User: The target is a Vibrio response regulator, possibly just one domain of it, and the design is a 70-residue minibinder.

Target sequence: NKRTIMVVDDNESLRKFTAMLLEKQGFEVIQTEDGQQAISALDTNDIDLILMDIEMPVMDGVETSRRIRVSNKPYASVPIIAHTGDSSPVTLDKIGSSGMSDFIVKPADKNRLFDKIANWI

Starting design: EEEEEEEEAEEELRELVERFESVLEDFAEFLRELAEEGPPEDLEEIVPDIAPAIASMAEQFVREIRAILQ

Folding the sequences together gives this model.
């Protein structure tokens, strides 16, 4: 059965390229542009893992992860991998405290991306 | 102490270069497959995104180099 990964990123070009890499690996991909869209998609889809950009307008990845984790929804424990261009100690601390499962620093080649995903699904 | 810090920076640069090379190879592989199998069904939607995706990757690479060398 194909696994479904949600890619949450406001950068349309990078989001589409990332989705394409994942689809070629055999995943089904749901693309969303911000945290609110991500939560709406979780409510209506079975999603096995979230690749979550941190810096997004409307609702950023840290707040999104927090809301997912405190929900009483079946998806509250879904693996969330932060997809961040900022590896500063402050950002890494926010990633950890928001309940994200792991992180990967942008840009990431497909093998590193697939290895991270494999650790969680 | 200074030698230790230099070795750490050299390791970081080596890892960053390897990562960037791998990202470029992903893109090159995509382009080779496109040339061999023909364009994806919605080529006009995909082609305009290619250059900005490369540019975004290159900009991030430059930022990381600057952070290491600061």
């Amino acid at each position: 059965n194909k696994r479904t990964i949600m890619v949450v990123d406001d950068n349309e070009s990078l989001r589409k390229f990332t989705a394409m890499l994942l689809e070629k690996q055999g995943f089904e991909v749901i693309q969303t542009e911000d945290g609110q869209q991500a939560i709406s998609a979780l409510d209506t889809n079975d999603i096995d893992l979230i690749l979550m950009d941190i810096e997004m307008p409307v609702m950023d990845g840290v707040e999104t992860s927090r809301r997912i984790r405190v929900s009483n929804k079946p998806y509250a424990s879904v693996p969330i991998i932060a997809h961040t261009g900022d590896s500063s100690p402050v950002t890494l601390d926010k990633i950890g405290s928001s309940g994200m499962s792991d992180f990967i620093v942008k840009p990431a080649d497909k093998n590193r991306l697939f290895d991270k995903i494999a650790n969680w699904i | 102490e200074e030698e230790e810090e230099e070795e750490e920076a050299e390791e970081e640069l080596r890892e960053l270069v390897e990562r960037f090379e791998s990202v470029l190879e992903d893109f090159a592989e995509f382009l080779r497959e496109l040339a061999e199998e023909g364009p994806p069904e919605d080529l006009e939607e995909i082609v305009p995104d290619i250059a900005p995706a490369i540019a975004s990757m290159a900009e991030q690479f430059v930022r990381e180099i600057r952070a290491i060398l600061q």

How does the design sit on the target?

Expert: It uses two helices. On the first, S22, V23 and D26 lie along the target's P107–K110 stretch, F27 and F30 meet target F17, and E29 and E33 form salt bridges with target K110 and K24. On the second, D49 pairs with target K16, A53 rests on target S13, and M57 reaches target L14 and P107. All the structures and binding changes here are computed predictions, not experimental observations.

User: Each round is compared with the reference, the best design so far. What happens with E15→Q and D26→E?

Expert: Predicted binding is weaker, so the starting design stays. Binder E15 has no steady contact, whereas D26 lies against target D109 and K110 and hydrogen-bonds to the K110 backbone. Glutamate's extra length may disturb that fit, but the variant cannot be reliably placed and neither substitution is tested alone.

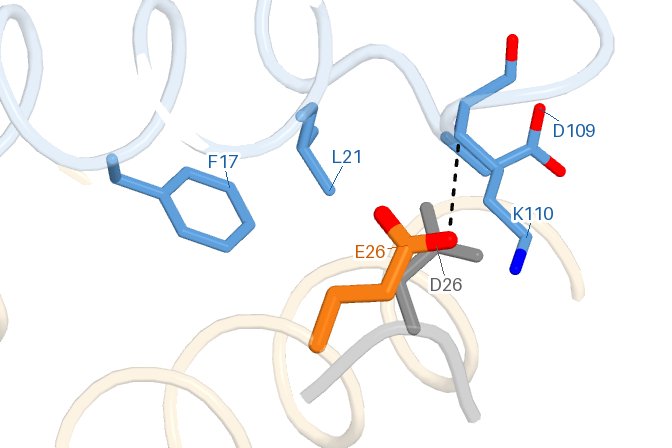
D26→E beside target F17, L21, D109 and K110, with the old side chain gray, the new one orange and target residues blue. Each close-up shows one of several predicted models, with close polar atoms joined by dashes; the text goes by what most predictions agree on, which may be fewer bonds.

User: What about F27→M with I50→V?

Expert: The pair outperforms the reference in silico and is carried forward. Binder M27 meets target F17 just as F27 does, and position 50 has no steady contact either way. Flexible methionine may settle more easily against the ring, though the contacts show no clear cause.

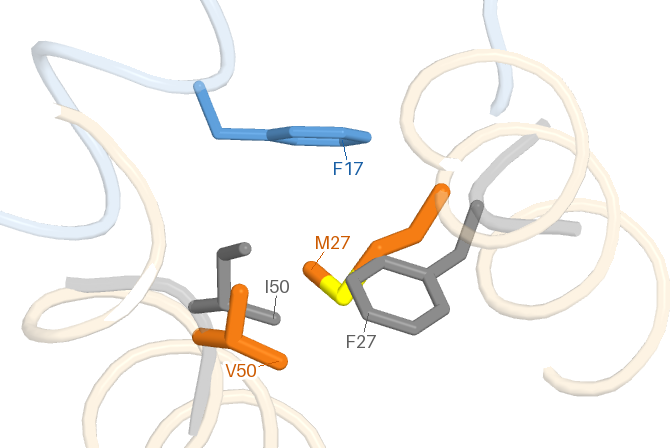
F27→M and I50→V with target F17.

User: And D49→A with A53→H?

Expert: The predicted loss is large, and both are dropped. Binder D49 hydrogen-bonds to target S13 and forms a salt bridge with target K16, neither of which an alanine side chain can do. A53 sits against target S13, where histidine may be too bulky. With no dependable model of the complex, both explanations are inferences.

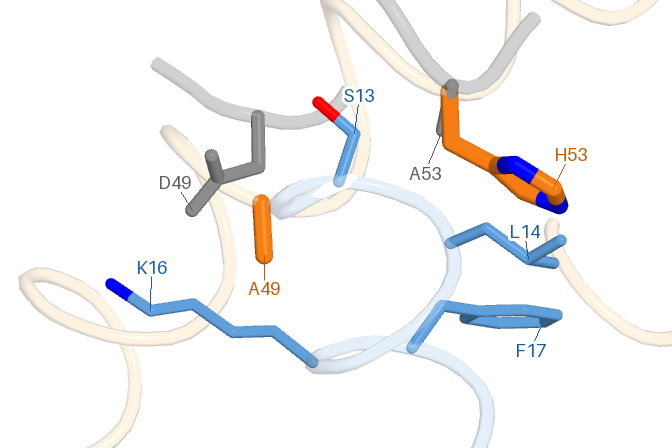
D49→A and A53→H near target S13, L14, K16 and F17.

User: How do S22→A and E33→D fare?

Expert: They are about level by the score, so the reference stands. Binder A22 gives up serine's hydrogen bond to target D109 but stays against that residue, and the shorter D33 still pairs with target K24. The hydrogen bond appears dispensable.

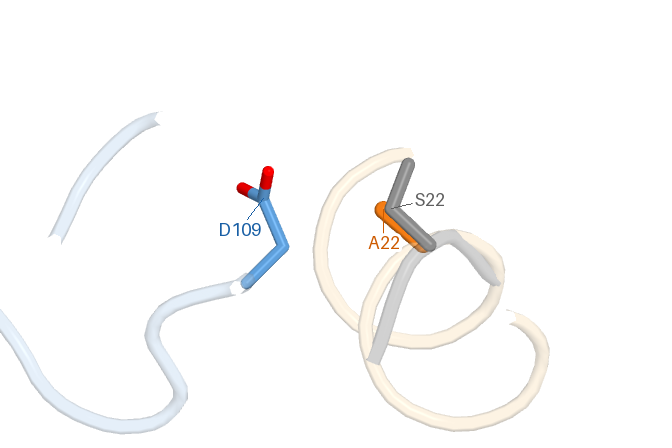
S22→A beside target D109.

User: What do D26→A and S56→N do?

Expert: They are expected to reduce affinity sharply and are not kept. Alanine removes the carboxylate with which binder D26 holds the backbone of target K110. S56 hydrogen-bonds to target N11 and touches target L14, a spot asparagine may crowd. The variant's placement is uncertain, and either substitution could be responsible.

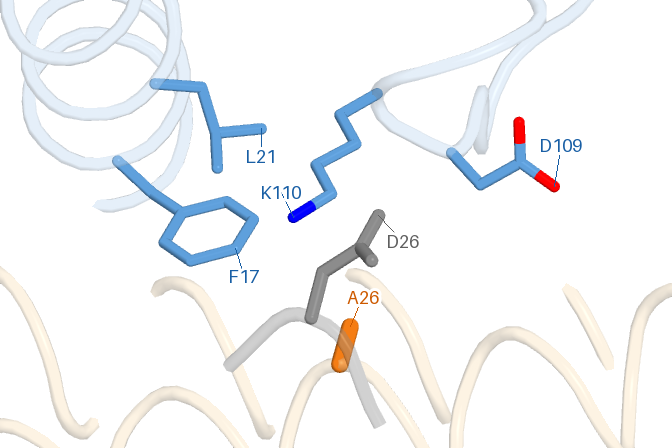
D26→A, with the variant laid onto the earlier design's pose, near target F17, L21, D109 and K110.

User: Suppose R19→L is combined with A53→Q?

Expert: That variant underperforms badly in silico and is discarded. Binder R19, despite sitting near the like charge of target R112, hydrogen-bonds to the backbone of target K106 and P107. Leucine cannot supply those bonds, and glutamine adds bulk where A53 meets target S13. No trustworthy binding mode emerges to tell these possibilities apart.

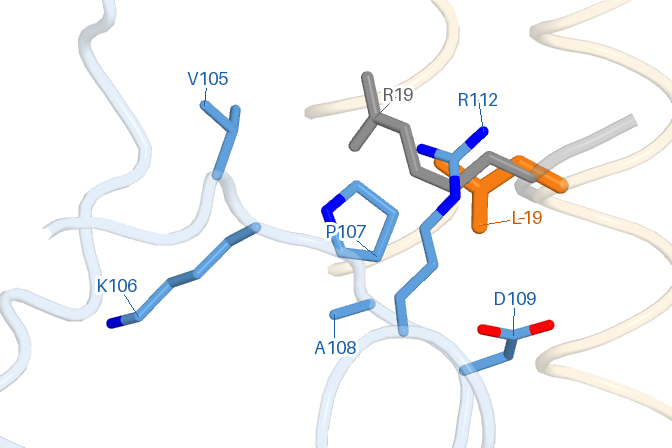
R19→L near target V105, K106, P107, A108, D109 and R112.

User: What comes of E5→R, S22→A, E33→D and P52→A together?

Expert: They give a predicted gain and form the new reference. Binder A22 and D33 behave as in their earlier neutral pairing, which points toward the other two substitutions or the combination. Yet position 5 has no steady contact, and position 52 only grazes target S13 before and after. Removing proline may regularize the second helix, while arginine offsets an acidic run in the first.

Elsewhere, binder F20 now meets target P107 and V50 meets target F17. Binder D49 escapes the like charge of target E12, while R19 loses its contact with target R112 and its bond to the P107 backbone.

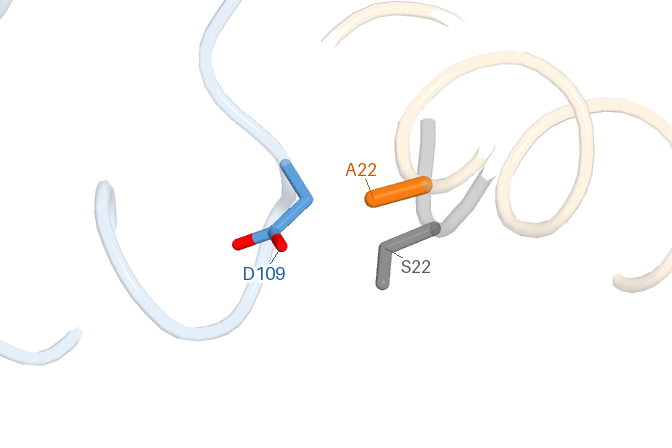
S22→A next to target D109.

User: And M27→I with A52→H?

Expert: This pair is inferior by the score, so M27 and A52 remain. Binder I27 still meets target F17 and H52 still only brushes target S13, but S56 loses contact with target L14. Branched isoleucine is stiffer than methionine and less suited to a helix, which might shift the fit.

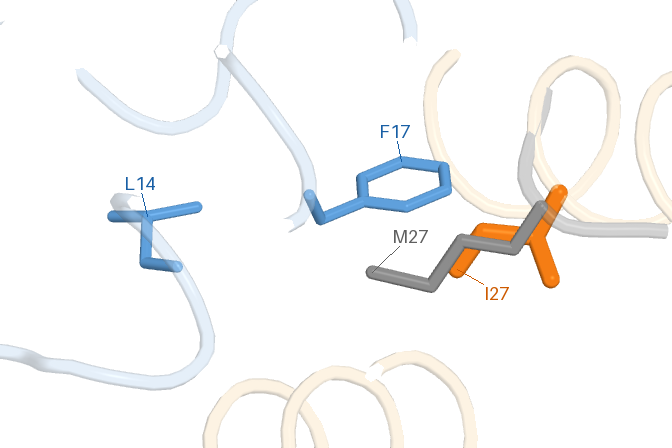
M27→I near target L14 and F17.

User: What about S56→A and M57→L?

Expert: Predicted binding is stronger, and both enter the reference. Binder A56 stays against target L14 while giving up the hydrogen bond to target N11. Where M57 by now only skims target L14, L57 rests on target P107. Binder A53 also leaves target S13. Nonpolar contact seems to suit this patch, though neither substitution can be credited alone.

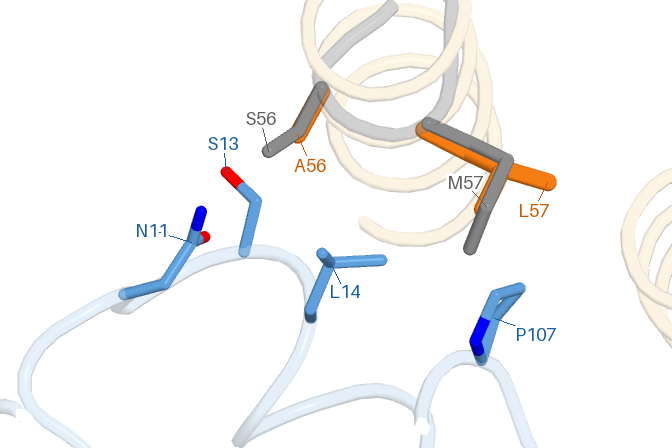
S56→A and M57→L with target N11, S13, L14 and P107.

User: How does the design take D33→Y and L57→F?

Expert: Predicted affinity falls steeply, and the reference is unchanged. Tyrosine removes the charge that pairs binder D33 with target K24, and phenylalanine may be too large for the space L57 fills against target P107. The complex is not modelled with confidence, so both ideas are tentative.

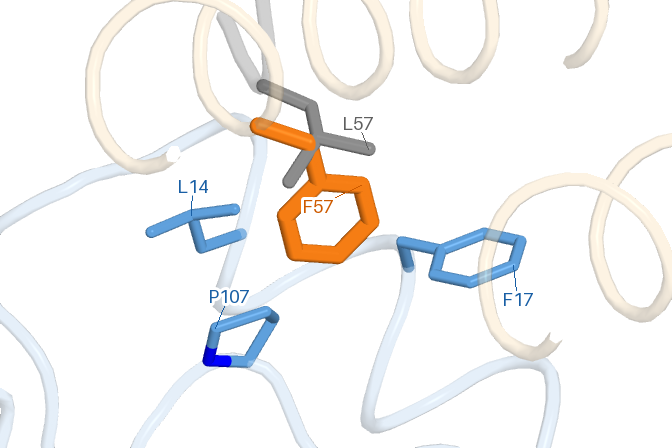
L57→F near target L14, F17 and P107.

User: What does E64→Q do by itself?

Expert: It is expected to enhance affinity and is carried forward. Binder E64 has no steady contact, but Q64 hydrogen-bonds to the backbone of target K106, and binder Q60 comes to rest against that lysine too. Glutamine's amide can donate a hydrogen bond, unlike charged glutamate, which plausibly explains the gain.

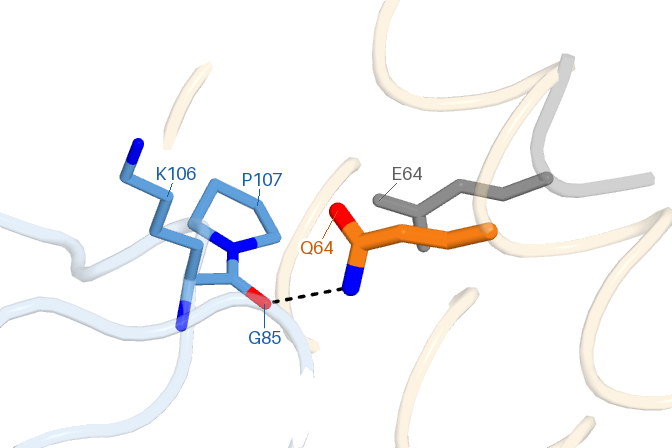
E64→Q with target G85, K106 and P107.

User: And E8→R with F20→T?

Expert: The variant is superior by the score and becomes the reference. Binder position 8 has no steady contact either way, and T20 only grazes target P107, which F20 leans on. The contacts do not explain the gain, although a less negative binder might contribute.

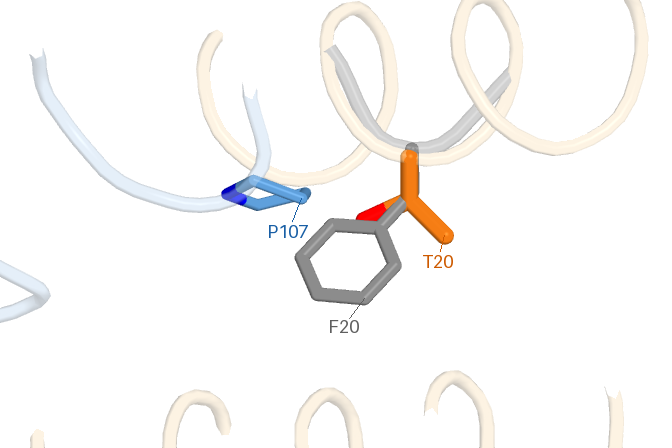
F20→T beside target P107.

User: What happens with D42→N and F61→E?

Expert: They bring a predicted loss and are left out. Neither binder position holds a steady contact with the target, before or after. Elsewhere, binder D33 settles against target K24 while D49 loses contact with target M20, so any effect is probably indirect.

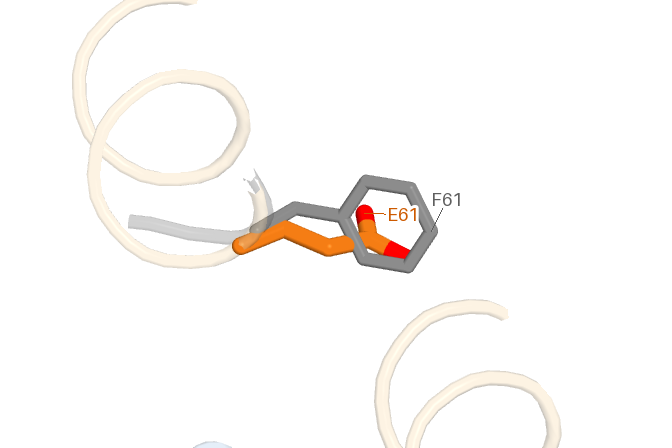
F61→E, with no target residue close enough to be drawn.

User: And F61→E alone?

Expert: It also underperforms in silico, so F61 stays. Position 61 again has no steady contact, yet binder D26 loses target F17 and D49 loses target M20. The phenylalanine may support the binder's own helix packing, which a charged residue would unsettle. This substitution could account for the previous round's loss without D42→N.

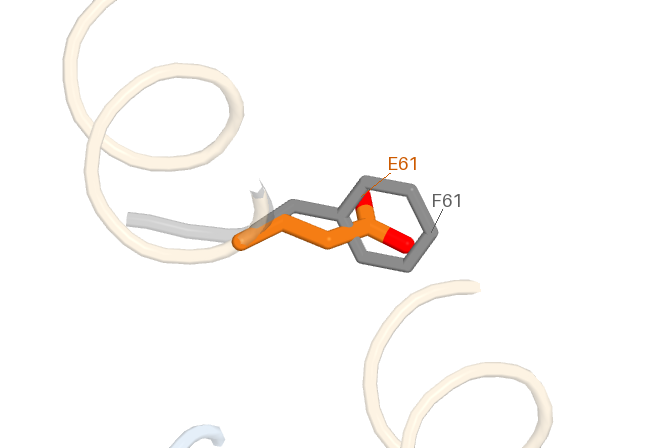
F61→E on its own, with no target residue near enough to show.

User: What about V17→R on the binder?

Expert: Predicted binding is essentially unchanged, and it is not adopted. Neither valine nor arginine makes steady contact with the target here. Adding positive charge is evidently no automatic benefit.

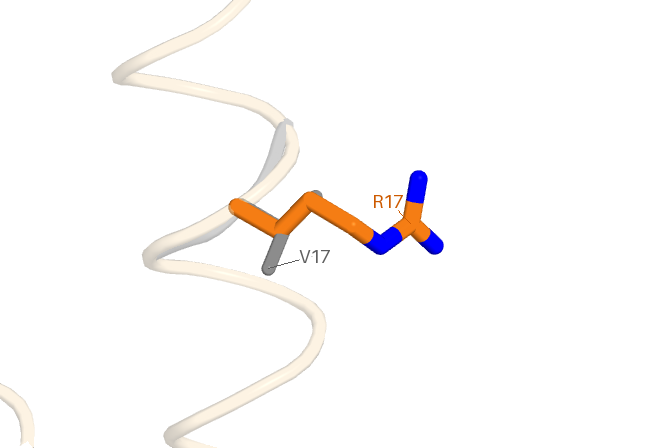
V17→R, with no target residue within drawing range.

User: How do V23→H and M27→I fare?

Expert: Together they are expected to reduce affinity, and the reference holds. Binder V23 fits along target P107, A108 and D109. H23 keeps P107, reaches target F17 and hydrogen-bonds to the A108 backbone, but leaves D109. Binder I27 still meets target F17, D26 loses it, and D33 gains contact with target K24. A new hydrogen bond does not guarantee a gain, though M27→I, present in an earlier predicted loss too, may be the cause.

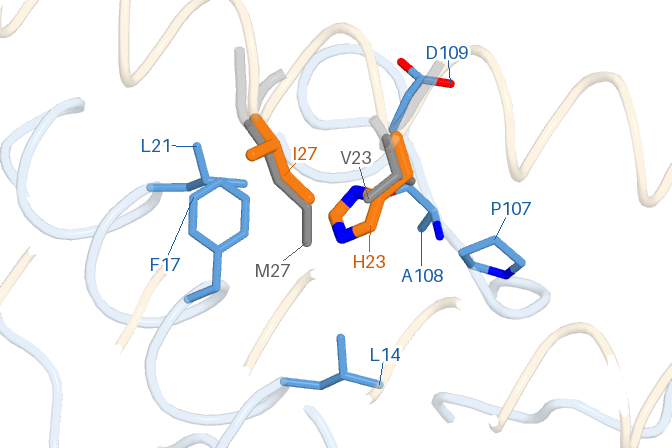
V23→H and M27→I among target L14, F17, L21, P107, A108 and D109.

User: What does F30→Y do?

Expert: It roughly ties with the reference in silico, so F30 is retained. Either ring lies against target F17, M20 and K24, although binder D49 loses target M20 in the variant. The ring appears to do the work, with the hydroxyl adding little.

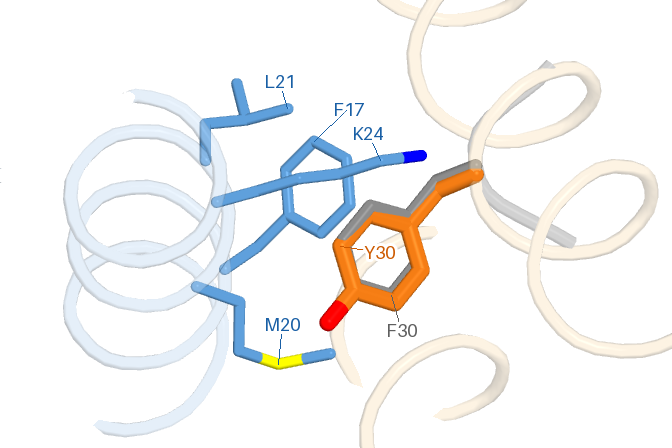
F30→Y with target F17, M20, L21 and K24.

User: And D26→E, D49→N, A56→L and R63→A together?

Expert: Predicted binding is far weaker, and none is kept. Binder E26 retains the bond to the backbone of target K110 but trades target F17 for L21. N49 moves from target M20 to S13 and K16, L56 touches target N11 as well as L14, and A63 loses arginine's faint contact with N11.

Elsewhere, binder E29 loses its salt bridge to target K110, F30 leaves target K24, and A53 shifts from target F17 to S13 and L14. Binder Q64 gains a bond to the backbone of target G85. The longer side chains at 26 and 56 may push the helices out of place, but no single cause is isolated.

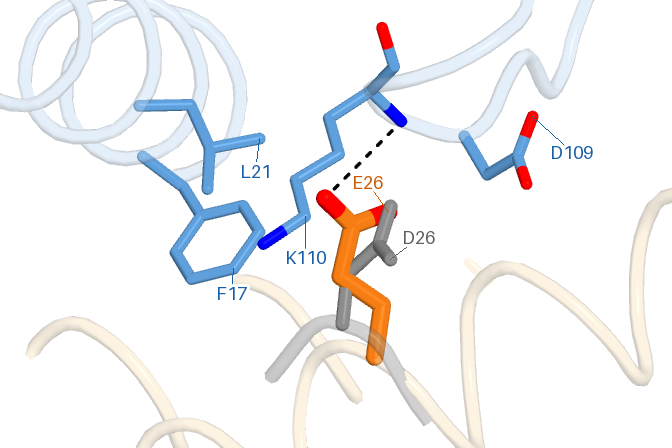
D26→E near target F17, L21, D109 and K110.

User: Which design is best overall?

Expert: The reference established by E8→R and F20→T, which also carries E5→R, S22→A, F27→M, E33→D, I50→V, P52→A, S56→A, M57→L and E64→Q. Its predicted binding is far stronger than the starting design's, and its interface is modelled with confidence.

Final design: EEEEREERAEEELRELVERTEAVLEDMAEFLRDLAEEGPPEDLEEIVPDVAAAIAALAEQFVRQIRAILQ

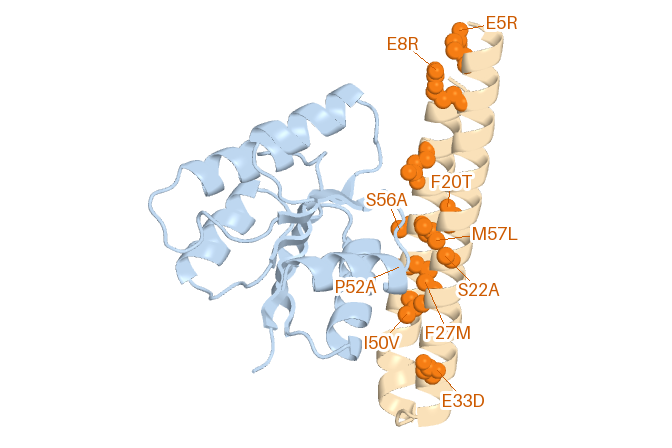
The whole final complex, with the target pale blue, the binder pale orange and side chains that differ from the start as orange spheres.

User: So what does this target want from a binder?

Expert: The predictions favor nonpolar cover over target L14, F17, M20 and P107. On the binder, that means methionine at 27, phenylalanine or tyrosine at 30, valine at 23, isoleucine at 46, leucine at 57 and small alanines at 53 and 56.

Around that patch, they favor hydrogen bonds to the target's backbone: binder R19 and Q64 to K106, and binder D26 to K110. Acidic side chains at binder 29 and 33 pair with target K110 and K24, and either aspartate or glutamate serves at 33.

They disfavor a charged glutamate in place of binder F61, even though it makes no steady target contact. Replacing binder R19, D26 or D49, removing the charge at 33, placing isoleucine at 27, or adding bulk at 23, 53, 56 or 57 also accompanies predicted losses. Those warnings are less certain, because each comes from substitutions made in combination.